# Fitting an antibody Fv to the methyltransferase CheR

The binder covered a largely helical surface on the chemotaxis protein methyltransferase CheR from Gemmataceae. One helix offered exposed hydrophobic side chains, another offered serines and acidic residues, and nearby loops added more negative charge. All structures and outcomes here were computed, and none was measured in an experiment.

Target: MNVEAVPLRVMCVDDNQDAADSAAVLLELYGCEVAVCYDGPSALAEALRFSPDVCLIDFNMPGMSGCELAERLRQWRRSRPVFLIAVTANGTDAAREMTTTAGFDRHLVKPVDWSELSAILSDIEHALGRAEGVSKRVQRGH

Starting Fv: VH: QVQLVQSGAEVKKPGASVKVSCKASGYTFTKYAINWVRQAPGQGLEWMGLIHAGLGVTNYAQKLQGRVTMTTDTSTSTAYMELRSLRSDDTAVYYCARRIRNRYLLYWGQGTLVTVSS VL: DIQMTQSPSSLSASVGDRVTITCKASQNIYNSLGWYQQKPGKAPKRLIYSASYLQSGVPSRFSGSGSGTEFTLTISNLQPEDFATYYCQQGFPLSLTFGQGTKLEIK

The predicted pose of the binder on its target:
Amino acid sequence: MNVEAVPLRVMCVDDNQDAADSAAVLLELYGCEVAVCYDGPSALAEALRFSPDVCLIDFNMPGMSGCELAERLRQWRRSRPVFLIAVTANGTDAAREMTTTAGFDRHLVKPVDWSELSAILSDIEHALGRAEGVSKRVQRGH
Amino acid sequence: QVQLVQSGAEVKKPGASVKVSCKASGYTFTKYAINWVRQAPGQGLEWMGLIHAGLGVTNYAQKLQGRVTMTTDTSTSTAYMELRSLRSDDTAVYYCARRIRNRYLLYWGQGTLVTVSS
Amino acid sequence: DIQMTQSPSSLSASVGDRVTITCKASQNIYNSLGWYQQKPGKAPKRLIYSASYLQSGVPSRFSGSGSGTEFTLTISNLQPEDFATYYCQQGFPLSLTFGQGTKLEIK
Repeated sequence: MNVEAVPLRVMCVDDNQDAADSAAVLLELYGCEVAVCYDGPSALAEALRFSPDVCLIDFNMPGMSGCELAERLRQWRRSRPVFLIAVTANGTDAAREMTTTAGFDRHLVKPVDWSELSAILSDIEHALGRAEGVSKRVQRGH
Repeated sequence: QVQLVQSGAEVKKPGASVKVSCKASGYTFTKYAINWVRQAPGQGLEWMGLIHAGLGVTNYAQKLQGRVTMTTDTSTSTAYMELRSLRSDDTAVYYCARRIRNRYLLYWGQGTLVTVSS
Repeated sequence: DIQMTQSPSSLSASVGDRVTITCKASQNIYNSLGWYQQKPGKAPKRLIYSASYLQSGVPSRFSGSGSGTEFTLTISNLQPEDFATYYCQQGFPLSLTFGQGTKLEIK
């Protein structure tokens, strides 16, 4: 019997509401469960309720920065993997170093390359054992 | 168990329209887009478009824009594809299909042969 | 937008052979590629997803490789049931793109 795999739970965090909402539509078209937040504090509260597998976090937000949010999310979710993806207009080495230090697993430069994002999401699904038809070796992740 | 069951074969004359149905079961219909793909005899697969009932999103292949309409009836979990102004080169098997996980079609209907002939 | 080009368009082989089918993308698609098998009169069947991961129930003689713009499906120890048409596929959320297909025929 084929059992339908559990969808990835993706939380989109961006103070630009149109950007966050647009990303959510695309992710839902792919079949993800999606939550949308427009600032760091609301994202922290929503993470508890939604239990995301993946967070797409805009790097530059007023108040709580994307890096601060990532640090808090990583600390908060120690017993359960959560994948953190930084989304930013800034592709400089300094920005990449900041996102790495904050604990982001990936860094995407705007405008986001959907092929790159979807490949990252597929790798995450695989690592979590949610890819239908996964071979025995693949079940262990990386 | 996800199932997509399509309506039966149709024979049409040029200039007519055809409406193919795709009844879905085994999942929450409004959570996933239904894609339509056709295949002319001896030819490859051609994506026609998609409809996502929950989001109210449709998108059609540019080649078919203006001739195709995709709709749903959420009360019966059924998707419809209507192709108007039929030509002989619209003769094909029409499939409905649903994505799994992000981007790959895993669940396919059995196909509906539409024959357009004088 | 993204074009997928398969080669060869047809291929003749014998039972027991090893065959290779190639798919090229017009731009970097990372590992976002699936392979499908289709037999006459039937809907396509997914073989491989994310370039290299084998669908459950597909024989291990099927394998996929590649990333970026060039991808390969390999069938080892070809069996009578493997004579079919094979398609690669890449998908955006709002659209899908198929290769033109490769027909594998018995020699």

Binder residues carry H: or L: for the heavy or light chain, and target residues have no prefix. Numbering is sequential along each chain, with no antibody scheme.

## L:p.Asn31Ser/L:p.Phe92Glu

Under L:p.Asn31Ser/L:p.Phe92Glu, predicted affinity went up from the starting design. L:Asn31 had rested on Ala119 and L:Phe92 on Trp114, whereas their replacements only grazed the target. The benefit may have been indirect, since H:Arg103 gained a salt bridge to Glu125 and L:Tyr53 a hydrogen bond to Asp123. This candidate became the running best.

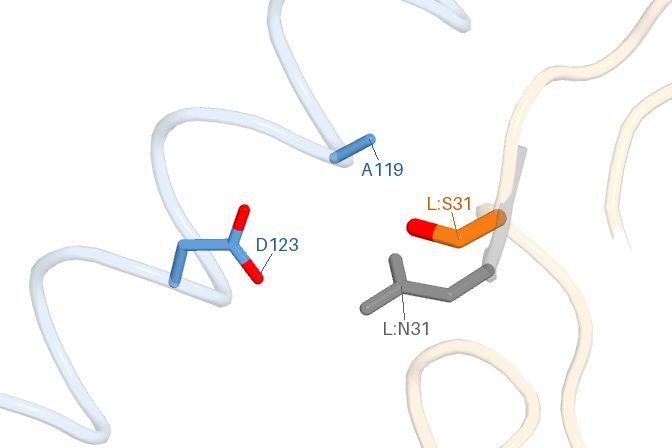
L:p.Asn31Ser beside Ala119 and Asp123, with the old side chain gray, the new one orange and target residues blue. Throughout, dashed lines are the polar contacts of just the one model drawn; a bond that most other predictions lack is treated as absent in the text.

## L:p.Tyr30Ile/L:p.Tyr53His/L:p.Gly91Ala

In this model, L:p.Tyr30Ile/L:p.Tyr53His/L:p.Gly91Ala appeared to leave the Fv far worse at binding, and the candidate was dropped. L:Tyr30 had covered Asp113, Ser115 and Glu116, L:Tyr53 had engaged Asp123 and His126, and L:Gly91 had brushed the target's Tyr30. The mutant could not be placed reliably, so its contacts offered no explanation.

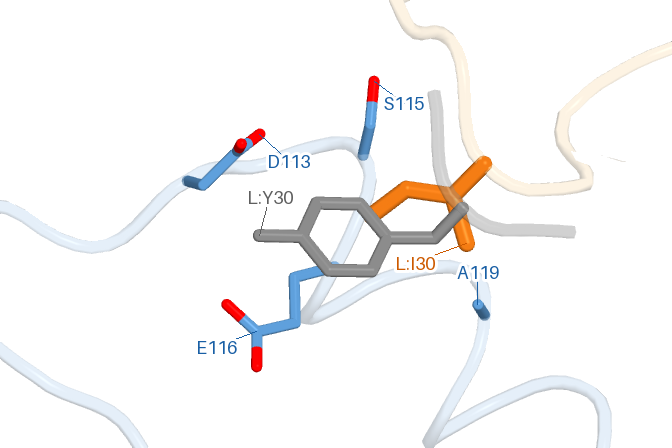
L:p.Tyr30Ile beside Asp113, Ser115 and Glu116.

## H:p.Arg99Gly/L:p.Ser32Asn

On this prediction, H:p.Arg99Gly/L:p.Ser32Asn made binding stronger. L:Asn32 preserved the serine's hydrogen bond to the Ser115 backbone. With H:Arg99 no longer lying against Tyr30, H:Arg101 settled there and took over the Glu125 salt bridge from H:Arg103. Glycine may have given the loop room to rearrange, and both mutations were kept.

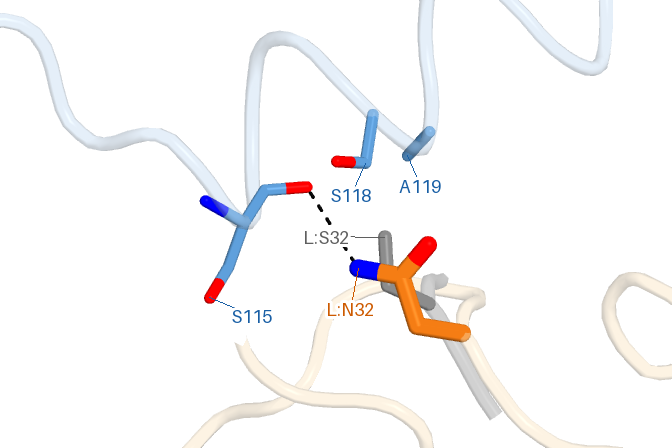
L:p.Ser32Asn beside Ser115, Ser118 and Ala119.

## H:p.Arg103Thr

Under H:p.Arg103Thr, computed affinity rose. The arginine had leaned on Tyr30 and Ser118 and hydrogen-bonded to Ser122, while threonine scarcely reached the target. H:Arg101, however, gained hydrogen bonds to the side chain and backbone of Ser118, suggesting that the arginines had competed for space. Threonine joined the running best.

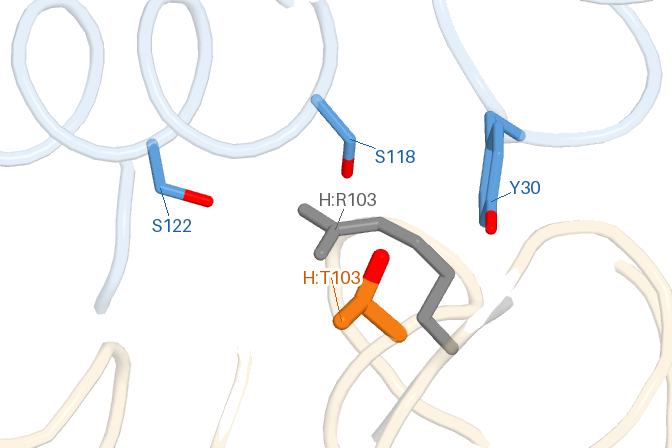
H:p.Arg103Thr beside Tyr30, Ser118 and Ser122.

## H:p.Leu55Ile/L:p.Ser31Gln

In this model, H:p.Leu55Ile/L:p.Ser31Gln appeared to leave a poorer binder. Isoleucine touched Glu28 and Leu29 as leucine had, and the longer L:Gln31 added hydrogen bonds to Asp123 and the Ala119 backbone. But the Fv shifted, separating H:Val57 from Leu29 and breaking the bonds between H:Arg101 and Ser118, which probably outweighed those gains. Neither mutation was kept.

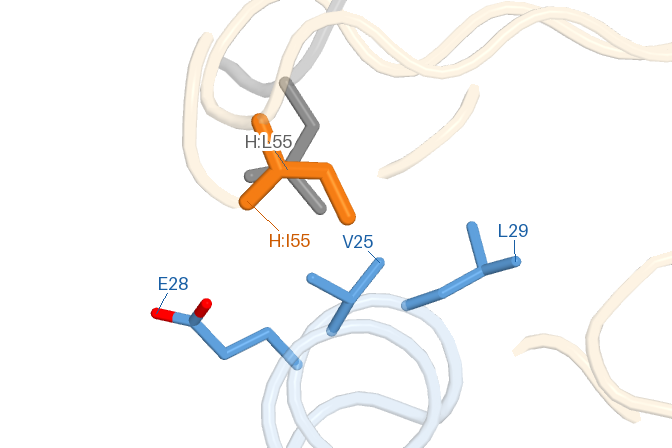
H:p.Leu55Ile beside Val25, Glu28 and Leu29.

## L:p.Tyr30Glu/L:p.Glu92Asn/L:p.Pro93Tyr

On this prediction, L:p.Tyr30Glu/L:p.Glu92Asn/L:p.Pro93Tyr weakened binding. Where L:Tyr30 had hydrogen-bonded to Asp113, glutamate brought a like charge and probably repulsion. L:Asn92 lost the bond to Ser115, and L:Tyr93 lay against Leu26 and Leu29, whereas proline had met the target's Tyr30. The running best stood.

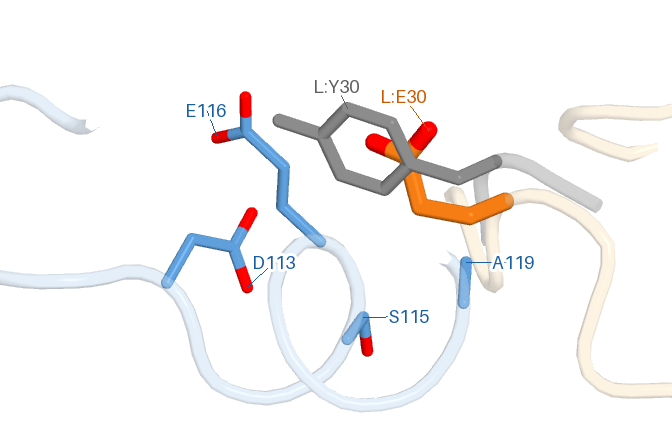
L:p.Tyr30Glu beside Asp113, Ser115 and Glu116.

## H:p.Tyr32Pro/H:p.Leu55Arg/L:p.Ser56Ile

Under H:p.Tyr32Pro/H:p.Leu55Arg/L:p.Ser56Ile, predicted affinity increased, and all three were carried forward. H:Arg55 retained leucine's packing, reached Val25 and formed a salt bridge with Glu28, its long stem and charged tip suiting a hydrophobic patch with an acidic edge. That plausibly offset the hydrogen bonds lost from H:Tyr32 to Glu4 and from L:Ser56 to Glu132, although no mutation was tested alone.

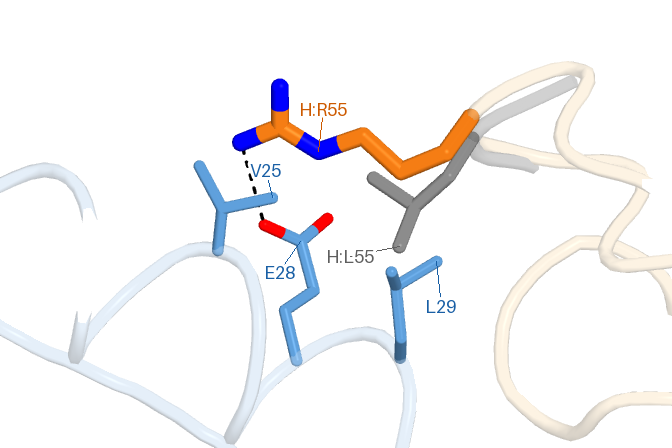
H:p.Leu55Arg beside Val25, Glu28 and Leu29.

## L:p.Ser31Tyr/L:p.Tyr53Thr

In this model, L:p.Ser31Tyr/L:p.Tyr53Thr appeared to leave the Fv worse at binding. L:Tyr31 spread over Ala119, Ser122 and Asp123, well beyond the serine's reach, but L:Thr53 gave up the old ring's hold on Asp123 and His126. As with glutamine at L:31, the pose moved and H:Arg101 lost its bond to the Ser118 backbone. The pair was discarded.

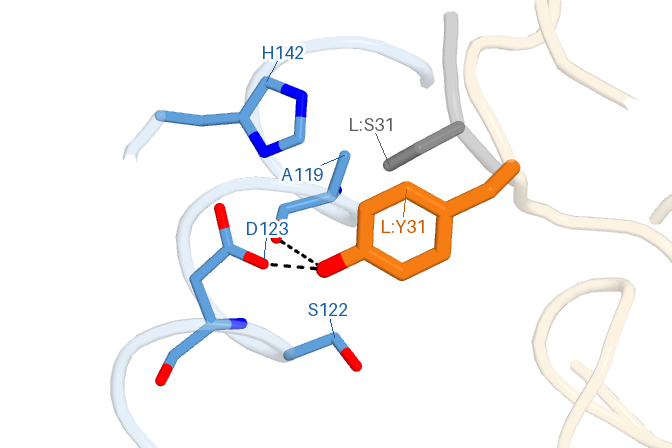
L:p.Ser31Tyr beside Ala119, Ser122 and Asp123.

## H:p.Arg101Lys

On this prediction, H:p.Arg101Lys made binding far weaker. Lysine kept the Glu125 salt bridge and the contact with Tyr30, but lost the packing against Cys32 and Leu121 and the hydrogen bonds to Ser118 and Ser122. The backbone bond between H:Asn102 and Tyr30 also broke. Charge alone apparently could not replace arginine's flat, donor-rich guanidinium group, and arginine stayed.

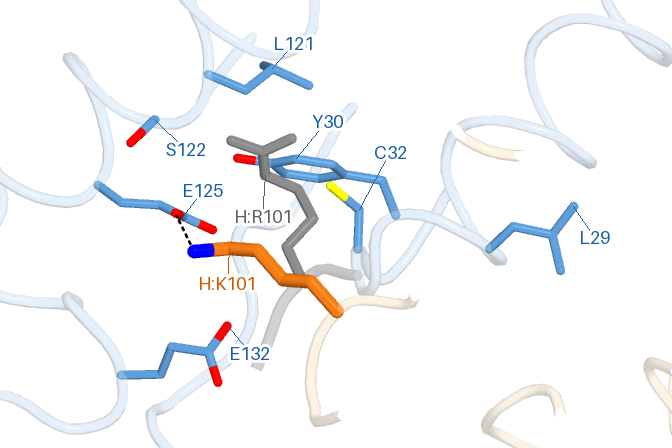
H:p.Arg101Lys beside Tyr30, Leu121, Ser122 and Glu125.

## H:p.Lys31Asn

Under H:p.Lys31Asn, modelled affinity held about steady. A salt bridge to Glu33 gave way to hydrogen bonds with the backbone of Gly31 and Cys32, seemingly an even trade. The running best kept its lysine.

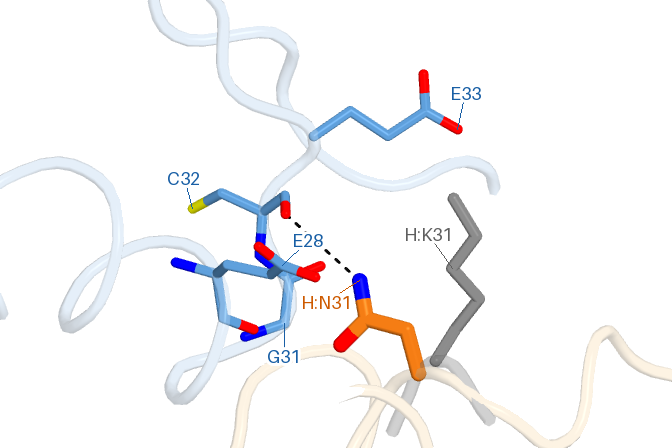
H:p.Lys31Asn beside Gly31, Cys32 and Glu33.

## H:p.Arg55Lys/L:p.Asn32Tyr

In this model, H:p.Arg55Lys/L:p.Asn32Tyr appeared to leave a much poorer binder. H:Lys55 still paired with Glu28 but missed Val25. L:Tyr32 lay against Ser115 and Ser118 without asparagine's bonds to the helix backbone, while H:Arg101 and H:Thr103 lost their bonds to the Ser118 side chain. The ring may have crowded this polar spot, though the effects could not be separated. Both mutations were dropped.

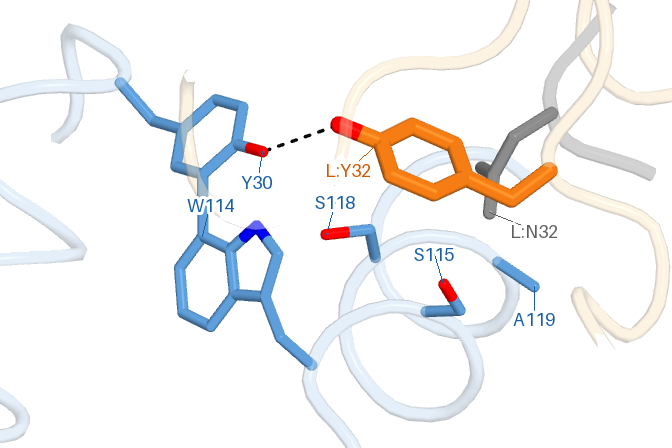
L:p.Asn32Tyr beside Ser115, Ser118 and Ala119.

## H:p.Arg101Val/H:p.Tyr107Arg

On this prediction, H:p.Arg101Val/H:p.Tyr107Arg made binding weaker, and neither was retained. Short, nonpolar H:Val101 touched only Glu125, with no salt bridge or hydrogen bonds. H:107 hardly met the target with either side chain, so the valine seemed the likelier cause.

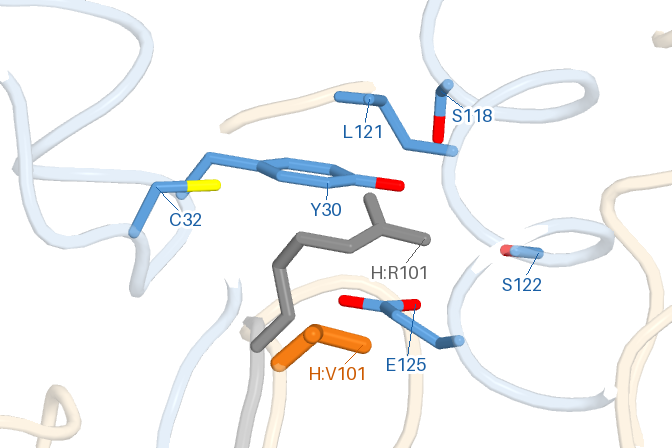
H:p.Arg101Val beside Tyr30, Ser118, Ser122 and Glu125.

## H:p.His52Pro/H:p.Arg101Ser/L:p.Tyr49Leu

Under H:p.His52Pro/H:p.Arg101Ser/L:p.Tyr49Leu, predicted affinity fell sharply. Besides the well-connected H:Arg101, the candidate gave up H:His52, which had rested on Leu29, and L:Tyr49, which had engaged His126, Ala131 and Glu132. No dependable pose emerged to show what replaced those contacts, and the running best was unchanged.

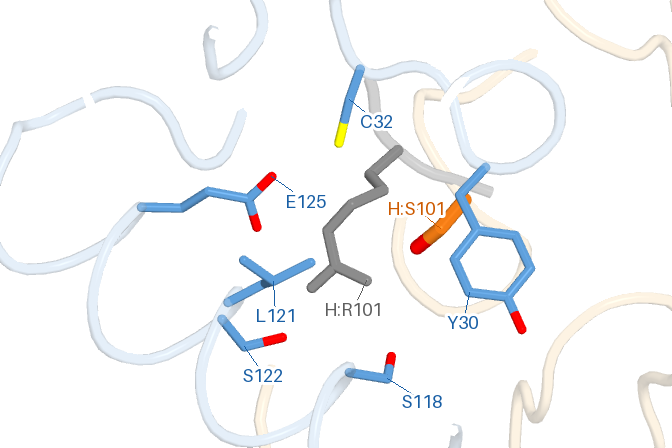
H:p.Arg101Ser, laid onto the earlier design's pose, beside Tyr30, Ser118 and Glu125.

## H:p.Ile100Leu/L:p.Asn32Thr/L:p.Tyr49Met

In this model, H:p.Ile100Leu/L:p.Asn32Thr/L:p.Tyr49Met appeared to impair binding. H:Leu100 exchanged Glu4 and Ala131 for Ala5, Pro7 and Glu132. L:Thr32 kept the bonds to the helix backbone but lost packing against Ala119, and L:Met49 lacked the tyrosine's hydrogen bond to His126. Bonds from L:Tyr30 to Asp113 and L:Glu92 to Ser115 also vanished, suggesting a loosened light chain. The candidate was set aside.

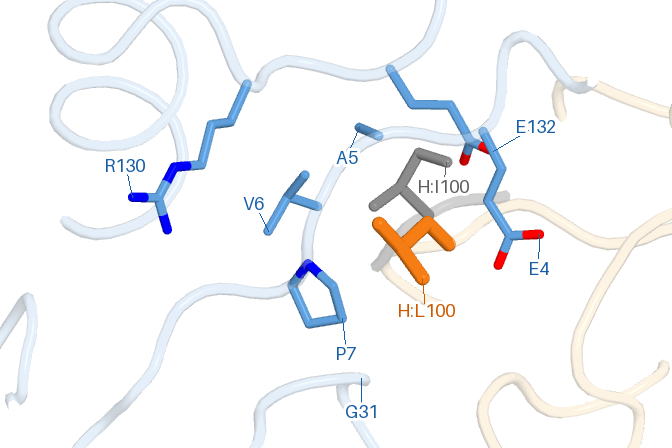
H:p.Ile100Leu beside Glu4, Ala5, Pro7 and Glu132.

## The resulting Fv and the target's preferences

The overall best combined H:p.Tyr32Pro/H:p.Leu55Arg/H:p.Arg99Gly/H:p.Arg103Thr with L:p.Asn31Ser/L:p.Ser32Asn/L:p.Ser56Ile/L:p.Phe92Glu. It was predicted to bind far better than the start, through a confidently modelled interface.

Final Fv: VH: QVQLVQSGAEVKKPGASVKVSCKASGYTFTKPAINWVRQAPGQGLEWMGLIHAGRGVTNYAQKLQGRVTMTTDTSTSTAYMELRSLRSDDTAVYYCARGIRNTYLLYWGQGTLVTVSS VL: DIQMTQSPSSLSASVGDRVTITCKASQNIYSNLGWYQQKPGKAPKRLIYSASYLQIGVPSRFSGSGSGTEFTLTISNLQPEDFATYYCQQGEPLSLTFGQGTKLEIK

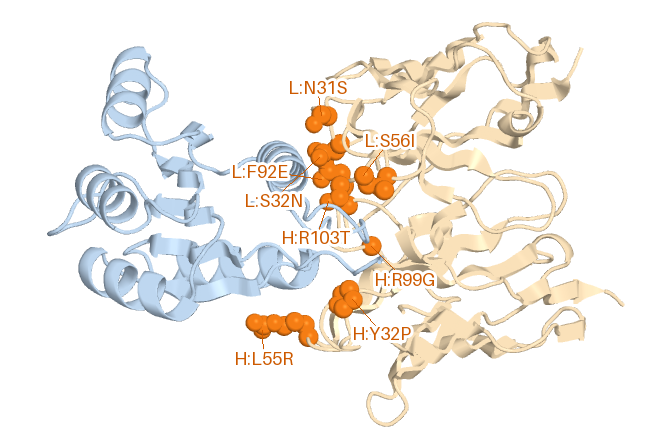
The final complex, with the target pale blue, the binder pale orange and side chains that differ from the start as orange spheres.

Most clearly, the predictions favored arginine at H:101, where it spanned both helices, packing against Tyr30 and Leu121 while bonding to Ser118, Ser122 and Glu125. Small neighbors at H:99 and H:103 seemed to make room for it. Less certainly, because the mutations came in groups, they favored arginine at H:55 beside Glu28, a compact polar residue such as asparagine at L:32, and tyrosines at L:30, L:49 and L:53. H:31 accepted lysine or asparagine.

The predictions argued against replacing H:Arg101, even with lysine, and probably against an acid facing Asp113 or bulk at L:31 and L:32. New hydrogen bonds elsewhere did not appear to compensate for disturbing H:Arg101 at Ser118.